Engineer: The target is a putative NAD(P)H nitroreductase from Mycoplasmatota: MSVKEIIRNRVSSNKFTNTKVESKQIIELLDYAVYAPNHKMREPWRFIILEGSGKSLFVHRFLNEFKDDQKEDMKKTIEKVFQAPMVVAFVMPRNVNYADELEDLQAISAVIQNFLLLLEEEGYGSFWKTPKYIESDLFKEVLGLSTNEIVAGLVMVGFVESKGQLKTRKSASDLTTIYS

The starting minibinder is: SEEYERQLEEDVEDLAREVIKRFRKNLGKSDDPFKDDIEDLVDEVFNRYRRDKDRIKELFEEAVERAGKDLSEDDRKKIVRIFLVVLFDDDGDQ

Predicted structure:
Amino acid sequence: MSVKEIIRNRVSSNKFTNTKVESKQIIELLDYAVYAPNHKMREPWRFIILEGSGKSLFVHRFLNEFKDDQKEDMKKTIEKVFQAPMVVAFVMPRNVNYADELEDLQAISAVIQNFLLLLEEEGYGSFWKTPKYIESDLFKEVLGLSTNEIVAGLVMVGFVESKGQLKTRKSASDLTTIYS
Amino acid sequence: SEEYERQLEEDVEDLAREVIKRFRKNLGKSDDPFKDDIEDLVDEVFNRYRRDKDRIKELFEEAVERAGKDLSEDDRKKIVRIFLVVLFDDDGDQ
């Protein structure tokens, strides 16, 4: 399968079978995904894999930080992502220098896109999510992050029950200006 | 700073009053119209105070207790529950 075919065929999927995703295989894909350009070779990324009982315990601990009458709604909120067999959190450092932090966000986003393409190539479904709760200190604390870290995104990973429909894009020729 | 915290508290208080107003406007409907009605308001405050999401949560809960004294306890709890969904969830995945 060509890079062009993988890029065009990759769709976000959120309907997974219960087939286990093997973390060893995911780490092997991440070993390739990290070949993204990044300013000054800061390599501003690390990964947390949430699966099995570890994922269930994480969700339980997060929900316990809410009042009893709030838990059902928060459960529905977090389960949109955490119903996946595996969730990979993409973690980056904060930087007091806004420009450096923006560069680092660009770099980890390139890593995430590489990962999505690798997952597609290997027959996994995936969905890159940025739900509002990843910016909460509560979410980060339960995930074990320091206050000097942020979550750039969550990637749902699993084997696809049903694949989403391919979506078109505006032609690049319509979006290109050439100065010659 | 002290000015930043004061502005944050004022903005969350104003948000709570507007959210209560929208809650009353949507009485008798399912939760989705009310949730949809407040999304932009909540997102505006969240984006202004992005590093303070958990502080916004605390302040909003307190503000609803003050501004919603004439509401039932169940209504105040419902307002807070739906606010938290808007504050923490993102339905914009397309």

Analyst: All structures and binding effects here come from computational prediction, not laboratory measurement.

Engineer: In the binder's first helix, Glu9 has no steady target contact. Does E9R gain or lose predicted affinity against the starting design?

Analyst: It gains, and becomes the working design. Arg9 makes no steady contact either. Elsewhere, binder Lys53 leaves target Lys132 to form a salt bridge with target Glu135, while binder Asp43 loses its bridge to Lys132. These distant shifts don't clearly explain the gain.

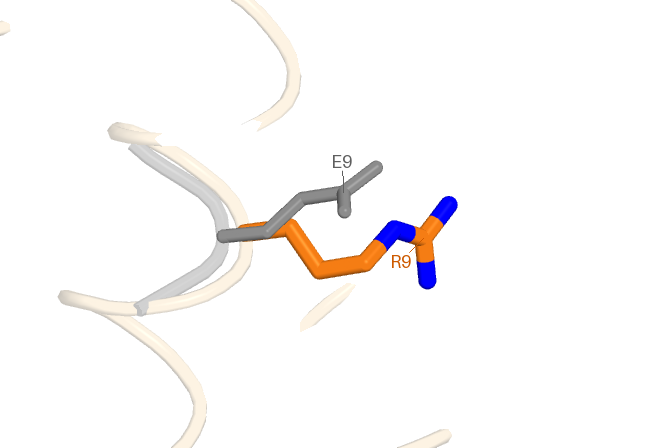
E9R has no target residue near enough to draw; close-ups show old side chains in gray, new ones in orange and target residues in blue. Dashes in these pictures mark polar contacts in a single prediction; the discussion ignores those that don't recur across predictions.

Engineer: Binder Asp91, in the tail loop, forms a salt bridge with target Lys80. Does D91R tighten or loosen the modelled complex?

Analyst: It loosens it, so Asp91 stays. Arg91 only grazes target Lys132. Binder Asp43 regains its salt bridge, but binder Lys53 loses its bridge and binder Lys77 leaves target Asp69. Charge reversal near lysines may contribute, though these other shifts blur the cause.

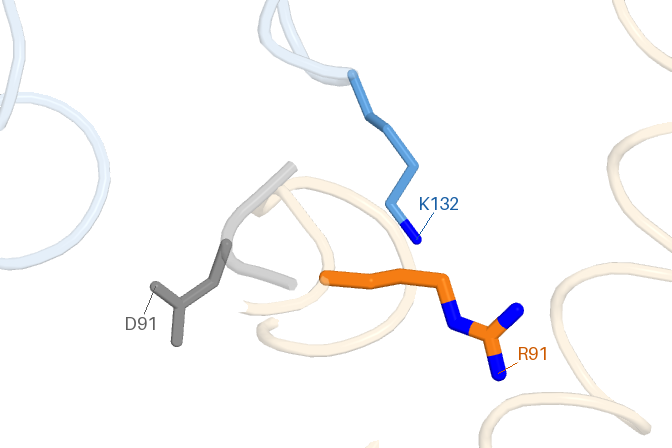
D91R with target Lys132, the old binder superimposed on the new pose.

Engineer: In the same loop, binder Asp89 rests against target Thr77 and Lys80, forming a salt bridge with the lysine. With D89S, does the binder attach better?

Analyst: No, it is predicted to attach far less well, and the mutant is dropped. No reliable bound arrangement emerges, so I can't describe new contacts. Serine is shorter and uncharged, which suggests that the carboxylate helps anchor the loop.

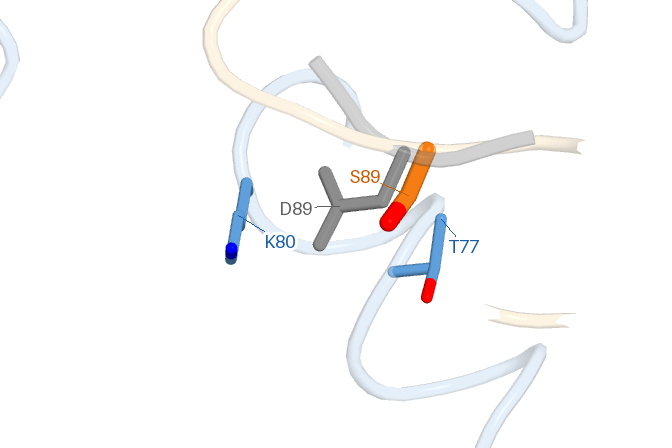
D89S with target Thr77 and Lys80.

Engineer: Binder Arg24, in helix 1, has no steady target contact, while Lys53, in helix 3, packs and pairs with target Glu135. What happens with R24K and K53P together?

Analyst: Predicted binding improves greatly, and both mutations join the working design. Lys24 stays off the interface. Pro53 lies against target Glu135 and Ser136, binder Phe46 now meets target Lys132 and Glu135, and binder Asp43 bridges to Lys132 again. Proline often suits the start of a helix and may settle this junction, but neither mutation appears alone, so the credit can't be assigned.

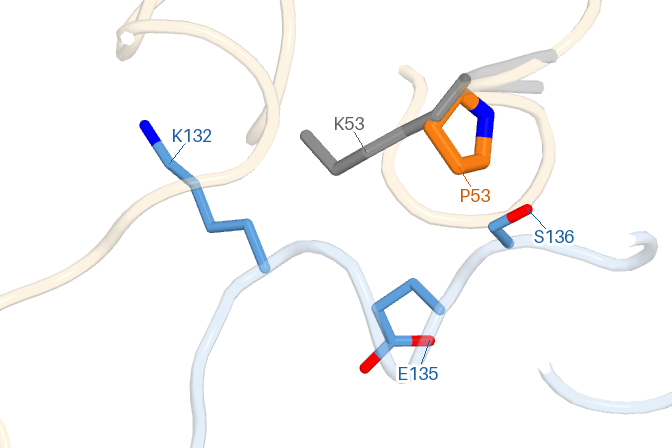
K53P with target Lys132, Glu135 and Ser136.

Engineer: Binder Asp43, in helix 2, pairs with target Lys132, and Val85, in helix 4, touches target Asp73. Would I regret ordering D43K with V85F?

Analyst: Probably; predicted binding gets much worse, so neither is kept. Lys43 hardly reaches Lys132, and Phe85 still touches Asp73. Binder Asp54, Lys57 and Glu61 lose contacts with target Leu138, Phe66 and Gln70, respectively. Lost charge pairing, a bulky ring displacing the binder, or both could be responsible.

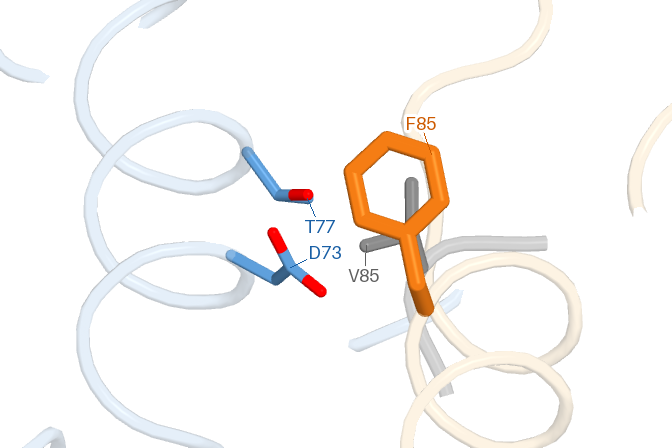
V85F with target Asp73 and Thr77.

Engineer: Binder Ala67, in helix 3, has no steady target contact, and Asp91 pairs with target Lys80. Is binding enhanced by A67L with D91R?

Analyst: No, it is essentially unaltered in the prediction, and the working design stands. Neither new residue holds a target contact. D91R hurt earlier, so the value of that salt bridge seems to depend on context, perhaps the revised working design or the accompanying leucine.

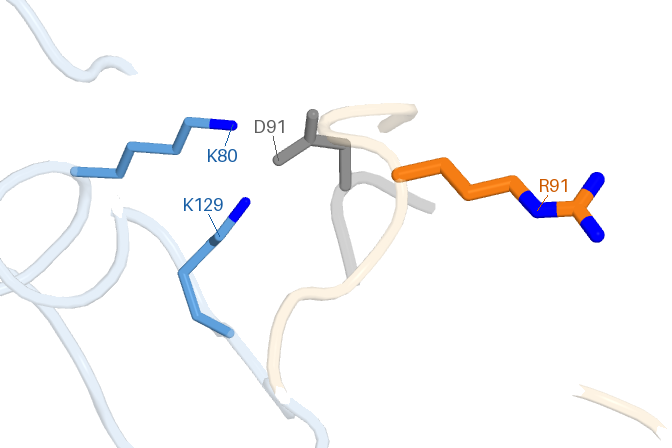
D91R with target Lys80 and Lys129.

Engineer: Binder Leu27 sits in a loop with no steady target contact, and Val86, in helix 4, hydrogen-bonds through its backbone to target Lys132. Does L27E with V86A gain or lose affinity?

Analyst: Neither; predicted affinity is conserved, and the pair isn't adopted. Glu27 stays off the target, and Ala86 keeps the hydrogen bond. A backbone interaction needs no particular side chain, which probably explains why alanine serves.

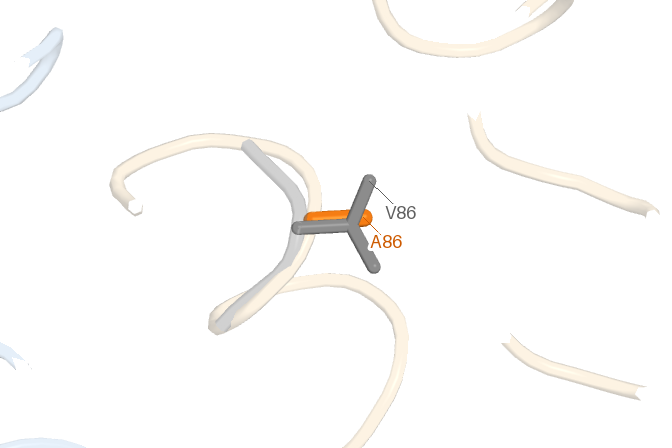
V86A, with no target residue near enough to draw.

Engineer: Binder Asp89 touches target Thr77, and both it and Asp91 pair with target Lys80. Do D89F and D91E tighten or loosen the modelled complex?

Analyst: They loosen it greatly and are discarded. Glu91 preserves its salt bridge. Phe89 lies against Thr77 and Lys80 but offers no charge, and binder Leu84 loses target Phe66. Given the D89S result, losing Asp89 is the likelier cause, although this pair doesn't isolate it.

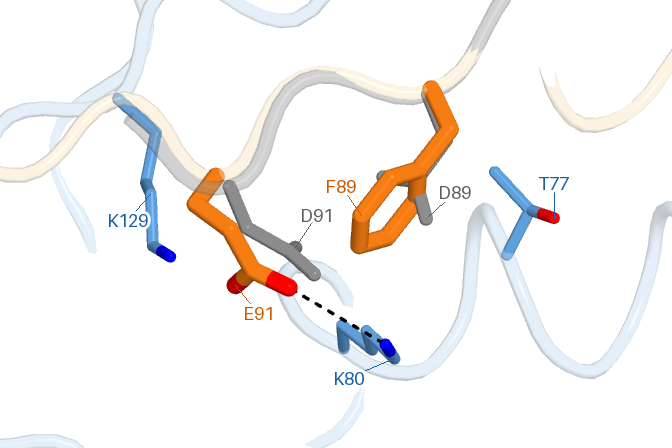
D89F and D91E with target Thr77, Lys80 and Lys129.

Engineer: Binder Lys29 is a loop residue without a steady target contact. Does the binder attach better after K29D?

Analyst: No, it is predicted to attach about as before, so Lys29 remains. Asp29 doesn't engage the target either. A hydrogen bond appears between binder Gln94 and target Thr130, without evident benefit.

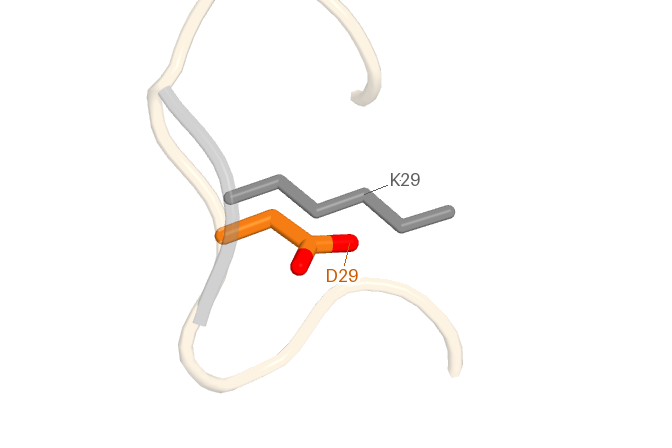
K29D, with no target residue within drawing range.

Engineer: Binder Val86 makes that backbone bond to target Lys132, and Asp93, in the tail, leans on target Lys129. What happens with V86W and D93H?

Analyst: Predicted binding deteriorates, and both are left out. Trp86 keeps the backbone bond. His93 packs against target Trp128 and makes backbone hydrogen bonds with it and target Ser12. However, binder Arg50 loses its packing on target Glu135, and binder Leu84 leaves target Phe66. Tryptophan's bulk or the loss of an acid near Lys129 might outweigh the new contacts.

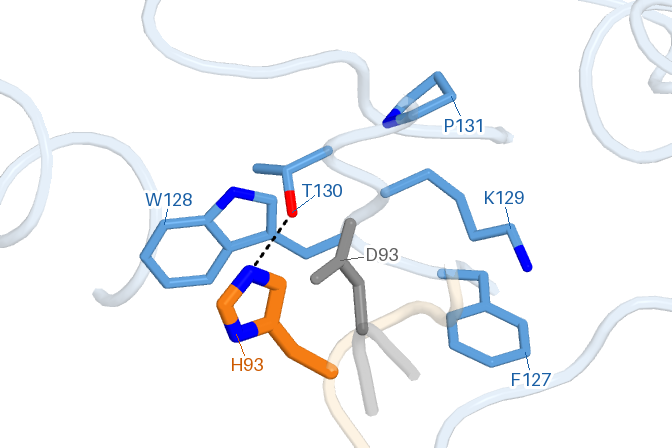
D93H with target Phe127, Trp128, Lys129, Thr130 and Pro131.

Engineer: Binder Lys35, in helix 2, has no steady contact with the target. Would ordering K35R be a mistake?

Analyst: Not really; predicted binding is unchanged, though the mutation isn't carried forward. Arg35 keeps the positive charge and also stays off the interface, so the target probably sees little difference.

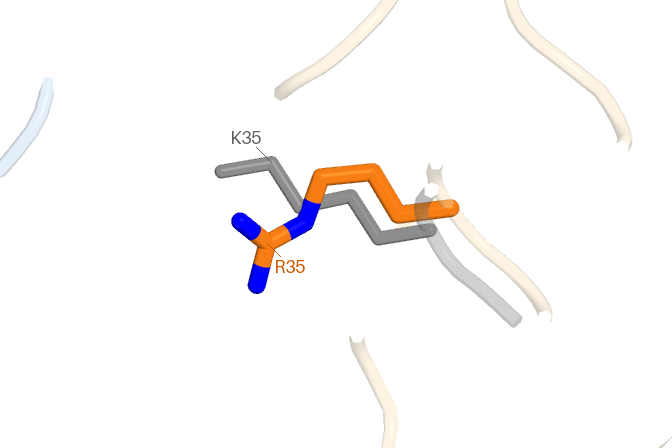
K35R, with no target residue close enough to show.

Engineer: Binder Pro33, in the same helix, also lacks a steady target contact. Does P33A enhance binding?

Analyst: No, modelled binding is essentially unaltered, and Pro33 stays. Ala33 gains no contact, suggesting that proline's rigidity here matters little to the interface.

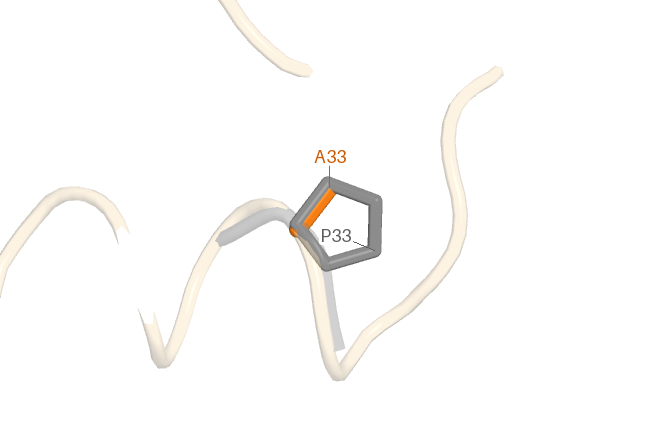
P33A, with no target residue in drawing range.

Engineer: Binder Asp90, in the tail loop, sits against target Pro131. Does D90Y gain or lose affinity?

Analyst: It loses predicted affinity and is set aside. Tyr90 spreads across target Thr130, Pro131 and Lys132, and binder Asp54 gains a hydrogen bond to the backbone of target Leu138. Broader contact doesn't account for the loss. A small acid may simply suit this lysine-flanked loop better than an aromatic ring.

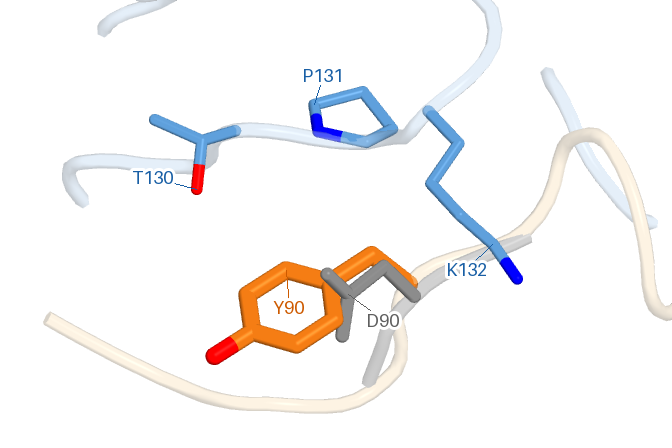
D90Y with target Thr130, Pro131 and Lys132.

Engineer: Binder Glu61, in helix 3, hydrogen-bonds to target Gln70. Does E61A tighten or loosen the modelled complex?

Analyst: It loosens it, so Glu61 is retained. Ala61 has no steady target contact, and binder Arg51 replaces Arg50 as the partner of target Glu135. Alanine's methyl group can't accept a hydrogen bond from Gln70, which plausibly explains the loss.

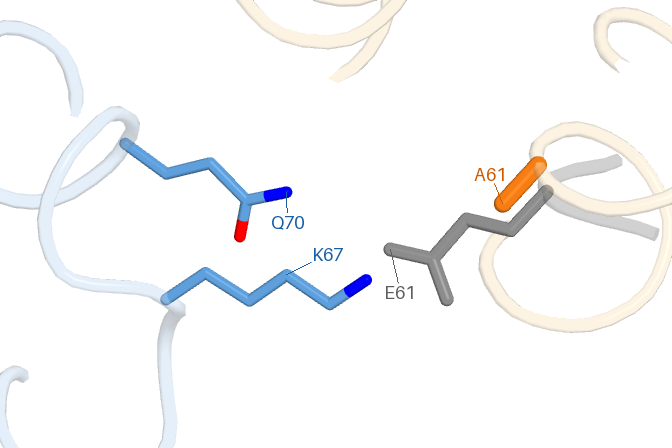
E61A with target Lys67 and Gln70.

Engineer: Neither Lys35 nor Glu44, both in the binder's second helix, steadily touches the target. Does K35R with E44R attach better?

Analyst: No, predicted attachment is about the same, and the working design is kept. Neither arginine engages the target. Binder Arg51 gains a salt bridge to target Glu135, apparently without adding anything overall.

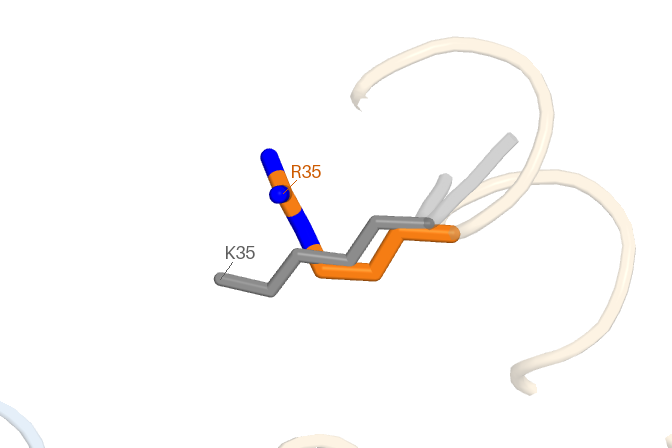
K35R, with no neighbouring target residue to draw.

Engineer: Which design comes out best overall?

Analyst: The one carrying E9R, R24K and K53P. It has a confidently modelled interface and is predicted to bind far better than the start: SEEYERQLREDVEDLAREVIKRFKKNLGKSDDPFKDDIEDLVDEVFNRYRRDPDRIKELFEEAVERAGKDLSEDDRKKIVRIFLVVLFDDDGDQ

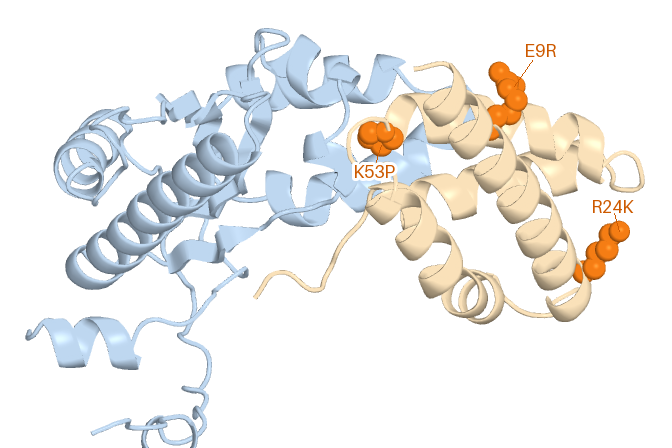
The final complex, with the target in pale blue, the binder in pale orange and side chains that differ from the start as orange spheres.

Engineer: What does this target want from a binder?

Analyst: The predictions favor an acidic binder tail, above all Asp89 against target Lys80. Asp90 beside target Pro131 is preferred to tyrosine, while the need for Asp91 depends on context. They also favor a hydrogen-bonding side chain at binder position 61, reaching target Gln70.

Around target Lys132, Glu135 and Ser136, the best model uses binder Pro53, aromatic Phe46, salt bridges from Asp43 and Arg50, and hydrogen bonding from Asp54. Binder Leu84 and Phe88 supply hydrophobic packing on target Phe66, with Phe88 also meeting target Met74 and Tyr133, and binder Arg81 pairs with target Asp73. Most of these were never mutated, so their importance is inferred from the structure.

The predictions argue against removing the charge at binder position 89 or trimming Glu61 to alanine. Large aromatics at binder positions 85 and 86 and a lysine at 43 are also suspect, though each appears only in a paired mutant. Most mutations away from the interface change little, and extra contacts alone don't ensure better predicted binding.